# Substitutions in a minibinder against a DUF1934 protein

The target was a DUF1934 domain-containing protein from Bacillota.

Target sequence: MTKDVLVTVKGLQSMEDGSPPEEVEMVAKGEYYYKNGHHYIFYNETIEGFTEQNRNSIKISENSVEVKKKGLTNMQMIFEEQKKNISYYATPFGNLQMGIAATNIDIKEQEKSLELCIDYALEINGEHAADCQIAVSVKEKNSGEFSLNI

Starting binder: GGFLGALVLAYLLYNNPKAIEKVEKYYHNPKAIKEMKKIIKDYPNDKKKFFKAMFKVWKKYFLPKRQQ

Computed backbone of the complex, before any changes:
Amino acid sequence: MTKDVLVTVKGLQSMEDGSPPEEVEMVAKGEYYYKNGHHYIFYNETIEGFTEQNRNSIKISENSVEVKKKGLTNMQMIFEEQKKNISYYATPFGNLQMGIAATNIDIKEQEKSLELCIDYALEINGEHAADCQIAVSVKEKNSGEFSLNI
Amino acid sequence: GGFLGALVLAYLLYNNPKAIEKVEKYYHNPKAIKEMKKIIKDYPNDKKKFFKAMFKVWKKYFLPKRQQ
């Protein structure tokens, strides 16, 4: 897989309040590296109305996935199947400590793409807050032409 | 961004409503800020309605465009 990639991040979240599940999708240009058995994905994130960007990284290892965000907000999440890890989310507006309990991590590698899917439960203040799924699709920029051409 | 960011922001604002003043310094969308301030005023003690209303604001103003 080439260094220059298209990163698609999809989230599906279900809250206990009876609300319908929410689906969120983001597409960004990014960078991909494979080194020492690890996959590294980097991309920037801009939200309308904010002037600052977050730099995001995803490190995929044999038994874990690390997601980091640095910028206006700072966060690190570590996903390990059947384990709960503590995550810290820091913002100019306050800080929050969370529990991340990954139940399934699926990785599909192909010559020109990589797909990652994580199911996890989110805890805040010791209380269950949401059931979440994050799907990350990494594709060579050339290959994006036939998946997005319609 | 994303759902996690929205959930974190809702928790921060519910626990400390004055944090909206800091959000306003960084976020330049007057319509979104006005709606969040109204939610803070309307539902200070109703967590369920507060979070539901905040997620509607997030969905309306903060979500990336989807390609169709």

Every structure and binding outcome here is a prediction from a modeled interface, not a measurement.

## Variant 1

In G5→K/K22→R/Y27→W, the original glycine grazed target Y89, the lysine lay against target F93, and the tyrosine covered target G49 and F50. The combination was predicted to be damaging, and the starting design remained the incumbent. No reliable binding pose emerged, leaving the cause open.

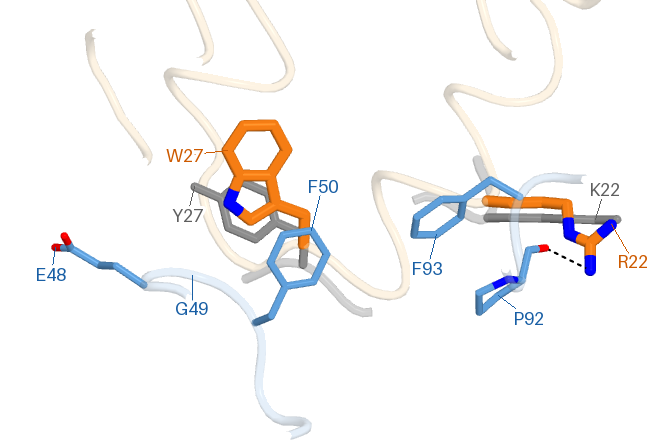
Y27→W and K22→R near target G49, F50 and F93, with old side chains gray, new ones orange and target residues blue. In every panel, a dashed line is a polar contact in that particular model; the text counts only contacts that most of the models share.

## Variant 2

F3→W/Y27→N/L63→F/P64→K changed binder loops. F3 had touched target Q13, M15, A130 and C132, Y27 target G49 and F50, and L63 target V24; P64 had no lasting partner. This variant came out ahead in the prediction and became the incumbent.

W3 settled against target G11, Q13 and V24, while N27 kept the tyrosine's contacts and added a hydrogen bond to the target E48 backbone. Binder F62 and K65 formed backbone hydrogen bonds with target E48 and V27, respectively. This extra anchoring may have helped, though no substitution was tested alone.

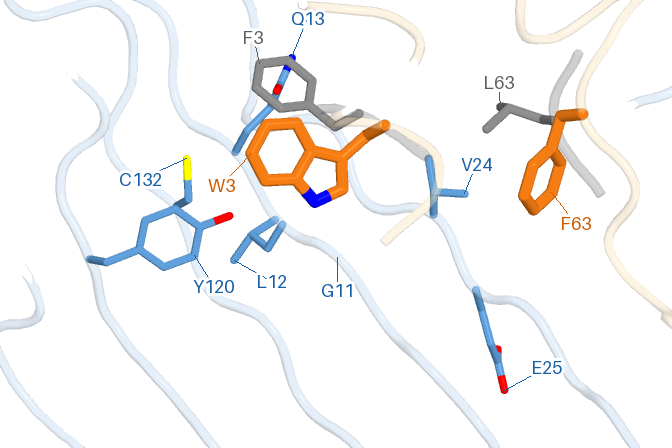
F3→W and L63→F with target G11, Q13, V24 and Y120.

## Variant 3

G1→N/K22→I/F51→M/F62→R replaced a glycine skimming target V9 and I134, the lysine on target F93, and two helix 4 phenylalanines. F51 had no consistent contact, whereas F62 met target I47 and bonded to target E48. The variant fell far behind in the prediction. It could not be placed confidently, although burying arginine's charge beside target I47 would plausibly be costly.

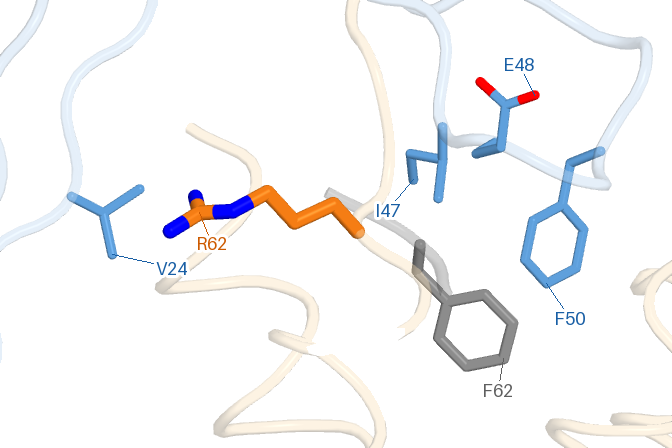
F62→R laid onto the earlier design's pose, near target I47, E48 and F50.

## Variant 4

Before V8→S/L9→P/N27→F, binder V8 rested on target Y89 and L96, L9 brushed target F93, and N27 bonded to the target E48 backbone. The change was predicted to be severely damaging and yielded no trustworthy pose. Proline may have disrupted helix 1, serine offers little hydrophobic surface, and phenylalanine cannot supply asparagine's side-chain hydrogen bond.

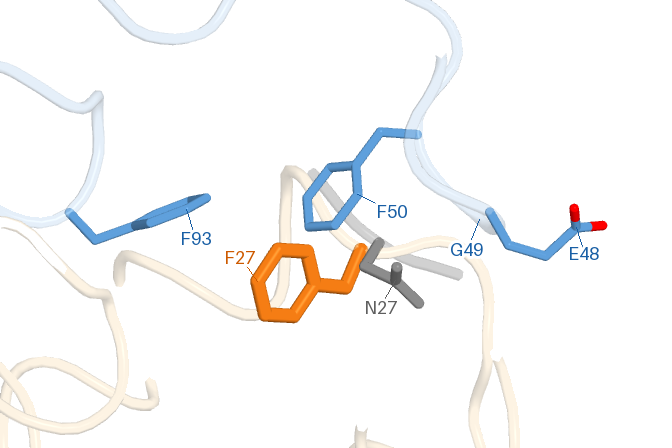
N27→F laid onto the earlier design's pose, beside target E48, G49 and F50.

## Variant 5

L4→Q/Y26→F/Y61→M/K64→D altered the leucine on target M77 and Y89, the tyrosine on target F50, P92 and F93, and two residues lightly touching target E48. The prediction put it well behind the incumbent.

F26 preserved the tyrosine's contacts, and M61 gained packing. However, Q4 traded target Y89 for a hydrogen bond to target Y120, and D64 sat close to target E48. Repulsion between those acids and a polar group in a hydrophobic patch were plausible costs.

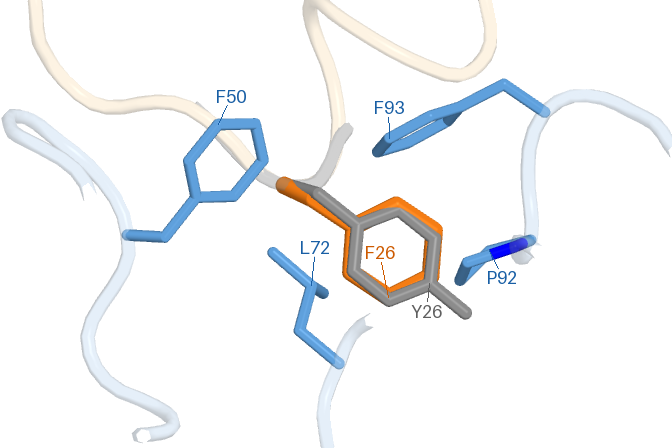
Y26→F with target F50, L72, P92 and F93.

## Variant 6

The next variant was L12→V/F55→L/Q67→R/Q68→L. Binder L12 had contacted target G94 and N95, and F55 target Q13 and M15. In the tail, Q67 had bonded to the backbones of target V27 and T46, while Q68 grazed target K29. Heavy damage was predicted.

L55 and R67 found no stable partners, L68 met target F146, and binder F62 and K65 lost their backbone bonds. Loss of the tail's anchoring probably contributed.

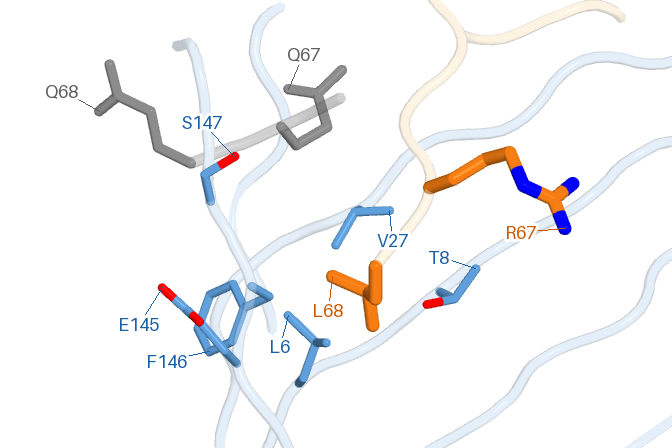
Q67→R and Q68→L, with the old binder laid onto the new pose, near target V27 and F146.

## Variant 7

M36→I/W58→Y/F63→N exchanged a helix 3 methionine away from the interface and two aromatics lying on target V24. It was predicted to be advantageous and took over as the incumbent.

N63 still touched target V24 and also bonded to the target E25 backbone; Y58 only skimmed target I47. Binder G1 and G2 gained backbone hydrogen bonds to target Y89 and E45, and W3 reached target V9. The benefit may therefore have come partly from a reseated N-terminus.

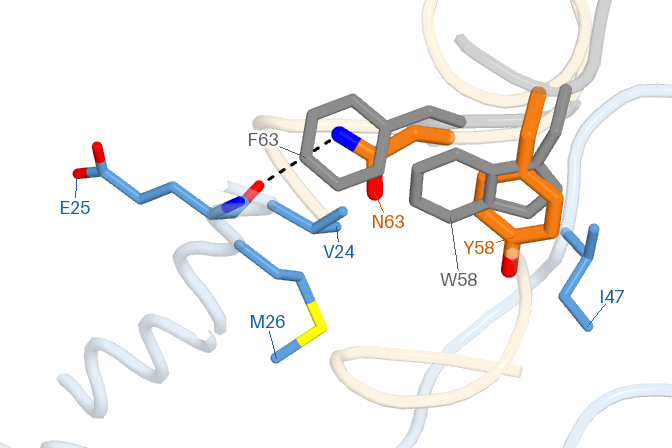
F63→N and W58→Y with target V24, E25, M26 and I47.

## Variant 8

In G5→I/Y58→L/Q67→F, the first two residues had made only glancing contact, with target Y89 and I47 respectively. Q67 had been hydrogen-bonded to target V27 and T46. This variant came out behind in the prediction.

I5 packed against target I47 and Y89, but binder G1 lost its bond to the latter. L58 made no lasting contact, and F67 retained only packing on target V27. Added hydrophobic bulk apparently did not repay the lost hydrogen bonds.

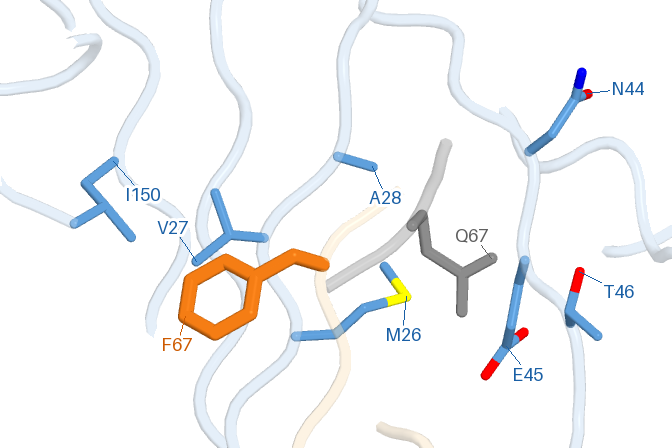
Q67→F with target M26, V27, A28, E45 and T46.

## Variant 9

L12→F/N27→T/F62→W changed the leucine nestled against target T91 and G94 through L96, the asparagine on target F50, and the phenylalanine at target I47, E48 and F50. The predicted result was strongly damaging.

F12 exchanged target T91 for F93, and W62 lost the backbone bond to target E48. Binder H28 and K65 also lost backbone bonds, suggesting that the larger rings fitted poorly.

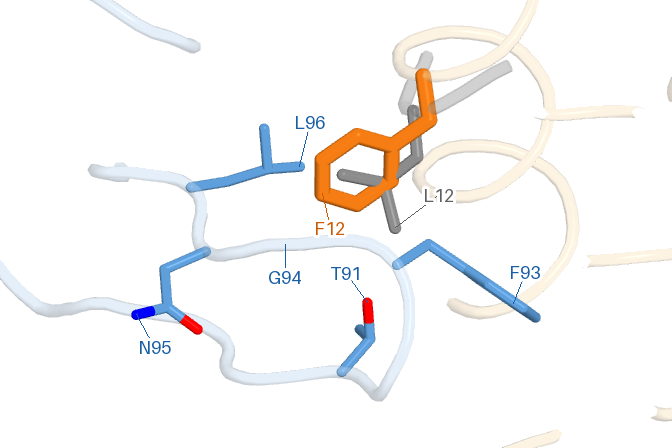
L12→F with target T91, F93, G94, N95 and L96.

## Variant 10

G2→T/W3→H/L12→Y revisited that leucine and the N-terminus, where G2 bonded to target E45 and W3 lay among target V9, M77, Y120 and I134. It landed far behind in the prediction.

T2 lost the glycine's bond. H3 bonded to target Y120 but left the tryptophan's other hydrophobic partners, and Y12 gave up target T91 and L96. Histidine was probably too small and polar for this pocket.

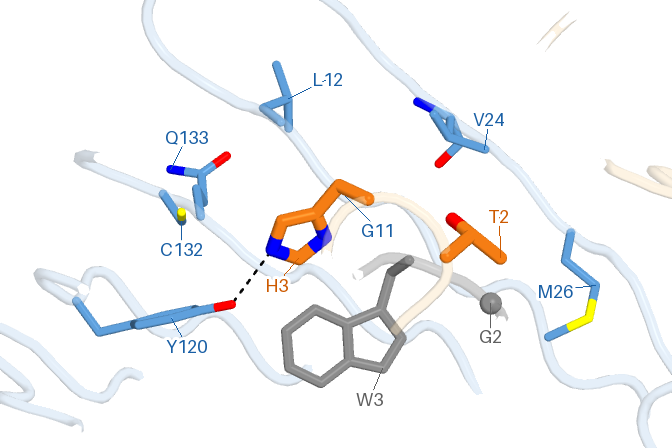
W3→H and G2→T with target G11, V24, M26, Y120 and C132.

## Variant 11

Before V23→F/Y26→K/F62→L, binder V23 touched target F93, Y26 covered target F50, P92 and F93, and F62 packed on target I47 and F50. The substitutions came out ahead in the prediction, giving a new incumbent.

F23 bridged target F50 and F93. K26 kept target F50 and P92 while forming a salt bridge with target E52, and L62 retained the backbone bond to target E48. Plausibly, the new ring took over the aromatic packing while lysine added charge complementarity.

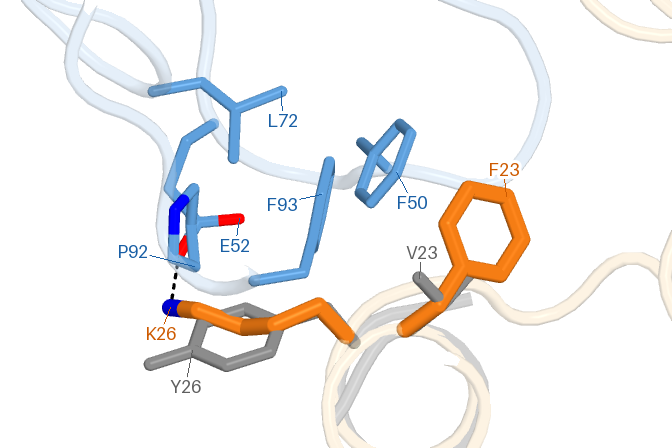
Y26→K and V23→F with target F50, E52, P92 and F93.

## Variant 12

K48→I/F55→M/N63→F replaced a lysine bonded to the target D17 backbone, a ring on target Q13 and E22, and the asparagine bonded to target E25. The prediction rated it damaging.

I48 and F63 packed against their neighbors without those hydrogen bonds, and M55 scarcely reached target Q13. Binder W3 also lost target V9 and V67, so the cost may have been spread across the interface.

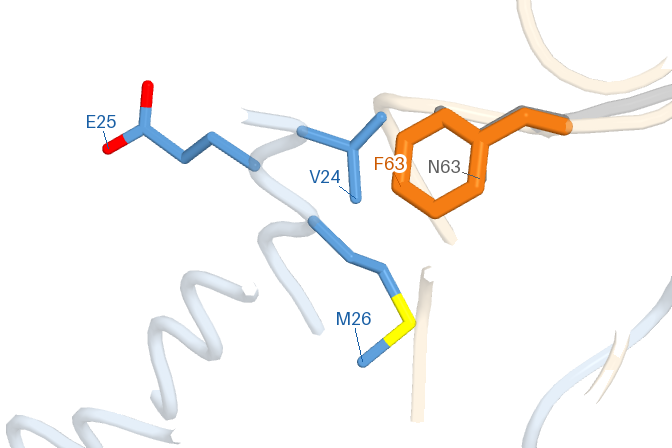
N63→F with target V24, E25 and M26.

## Variant 13

L12→A/A19→L/N27→E/K59→N affected the leucine beside target L96, an alanine on target F93, the asparagine bonded to target E48, and a lysine paired with target E22. It was predicted to be highly damaging. With no dependable pose, explanations were tentative: alanine removed packing surface, glutamate brought negative charge near target E48, and asparagine could not form the salt bridge.

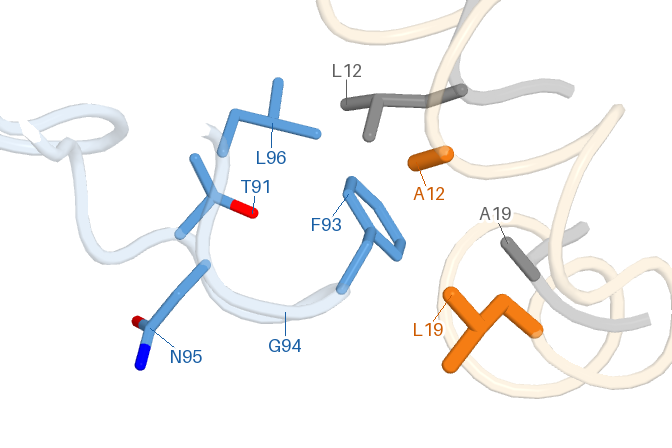
L12→A and A19→L with target T91, F93, G94 and L96.

## Variant 14

In A19→G/F51→Q/Y61→N/L62→I, binder A19 had touched target F93 and F51 target M15. Y61 had brushed target E48, to which L62 was backbone-bonded. The variant trailed by a wide margin in the prediction.

G19 lost contact, Q51 made only light contacts, and I62 met target V24 instead of E48. Binder G1 and G2 lost their bonds too. Glycine and β-branched isoleucine may have unsettled their helices.

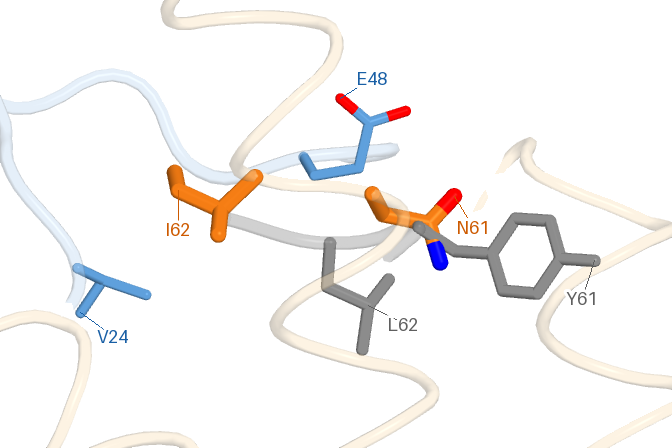
L62→I and Y61→N, with the old binder laid onto the new pose, near target V24 and E48.

## Variant 15

G1→A/F23→L/N27→D modified the glycine bonded to target Y89, the ring spanning target F50 and F93, and the asparagine bonded to target E48. These modest changes were predicted to be very damaging.

A1 and L23 kept their predecessors' partners. D27, however, lost the hydrogen bond, and binder K26 lost its salt bridge. Aspartate lacks asparagine's amide donor and may have been repelled by the acidic target loop.

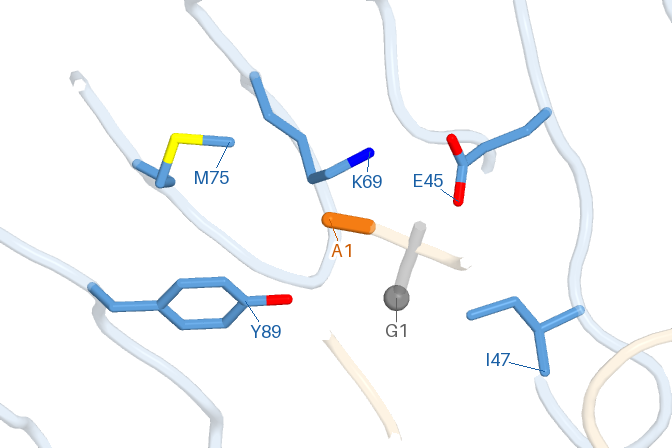
G1→A with target E45, K69, M75 and Y89.

## Variant 16

L12→I/V57→A/N63→F changed the leucine on target T91 and G94 through L96, a valine without target contacts, and the asparagine bonded to target E25. It was predicted to be tolerated, finishing about level, and the incumbent stayed.

I12 retained target G94 and L96, while F63 packed along target V24 through M26. Binder K47 gained a salt bridge with target E127, so small gains may have offset the lost hydrogen bond.

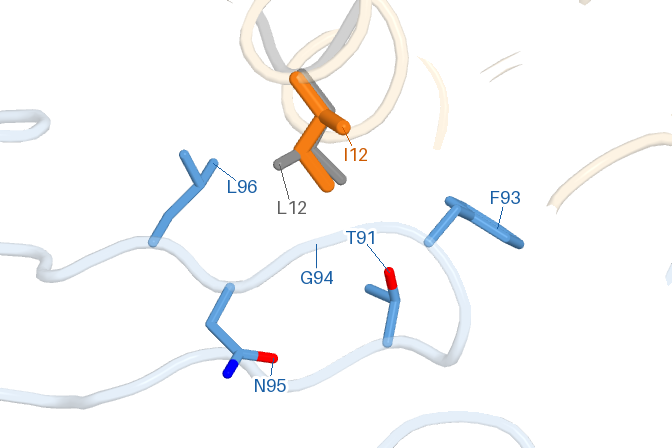
L12→I with target T91, F93, G94 and L96.

## Variant 17

Before N29→T/L62→R/Q68→E, binder N29 grazed target E48 and G49, L62 was backbone-bonded to target E48, and Q68 brushed target K29. The variant came out far behind in the prediction.

The binder shifted: R62 merely skimmed target E23, E68 lost contact, and G1 and G2 lost their bonds. Arginine at 62 had also accompanied a large predicted loss in variant 3, making it a reasonable suspect.

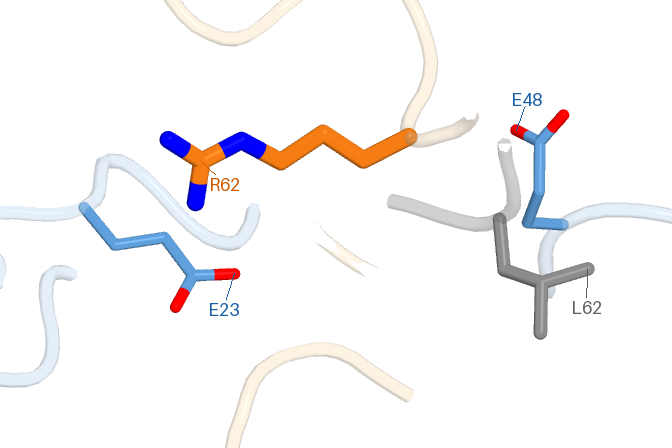
L62→R, with the old binder laid onto the new pose, near target E23 and E48.

## What the predictions favor

The best design was variant 11, which also carried forward variants 2 and 7. It came out far ahead of the start in the prediction, with a confidently modeled interface.

Final binder: GGWLGALVLAYLLYNNPKAIEKFEKKNHNPKAIKEIKKIIKDYPNDKKKFFKAMFKVYKKYLNKKRQQ

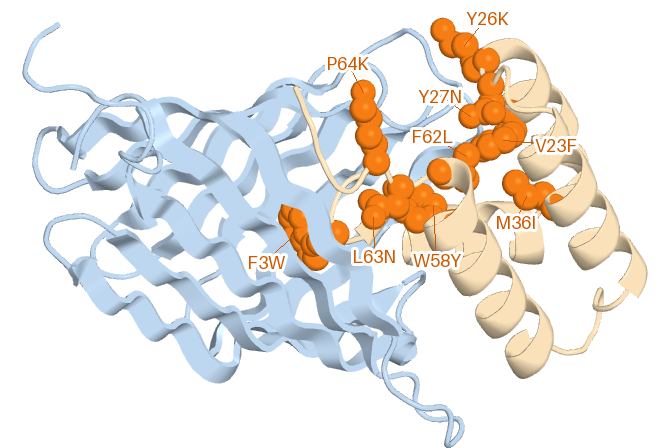
The final complex, with the target pale blue, the binder pale orange and side chains differing from the start as orange spheres.

Because substitutions came in groups, preferences at individual positions are inferences. The predictions favor a flexible glycine pair followed by tryptophan at binder position 3, filling the pocket around target V9, M75, M77 and I134. Helix 1 suits hydrophobic side chains at 4, 7, 8 and 11, with leucine or isoleucine at 12 against target G94 and L96.

Around target F50 and F93, they favor phenylalanine at 23, lysine at 26 reaching target E52, and asparagine at 27 bonding to the target E48 backbone. Helix 4 contributes phenylalanines at 51 and 55, near target M15 and Q13, and lysine at 59 opposite target E22. Leucine or phenylalanine at 62 preserves a backbone bond to target E48, while K65 and Q67 fasten the tail to target V27. Position 63 accepts asparagine or phenylalanine.

The predictions argue against acids near target E48, smaller or aromatic residues at 12, arginine at 62, proline within helix 1, and substitutions that loosen the hydrogen bonds at either end of the binder.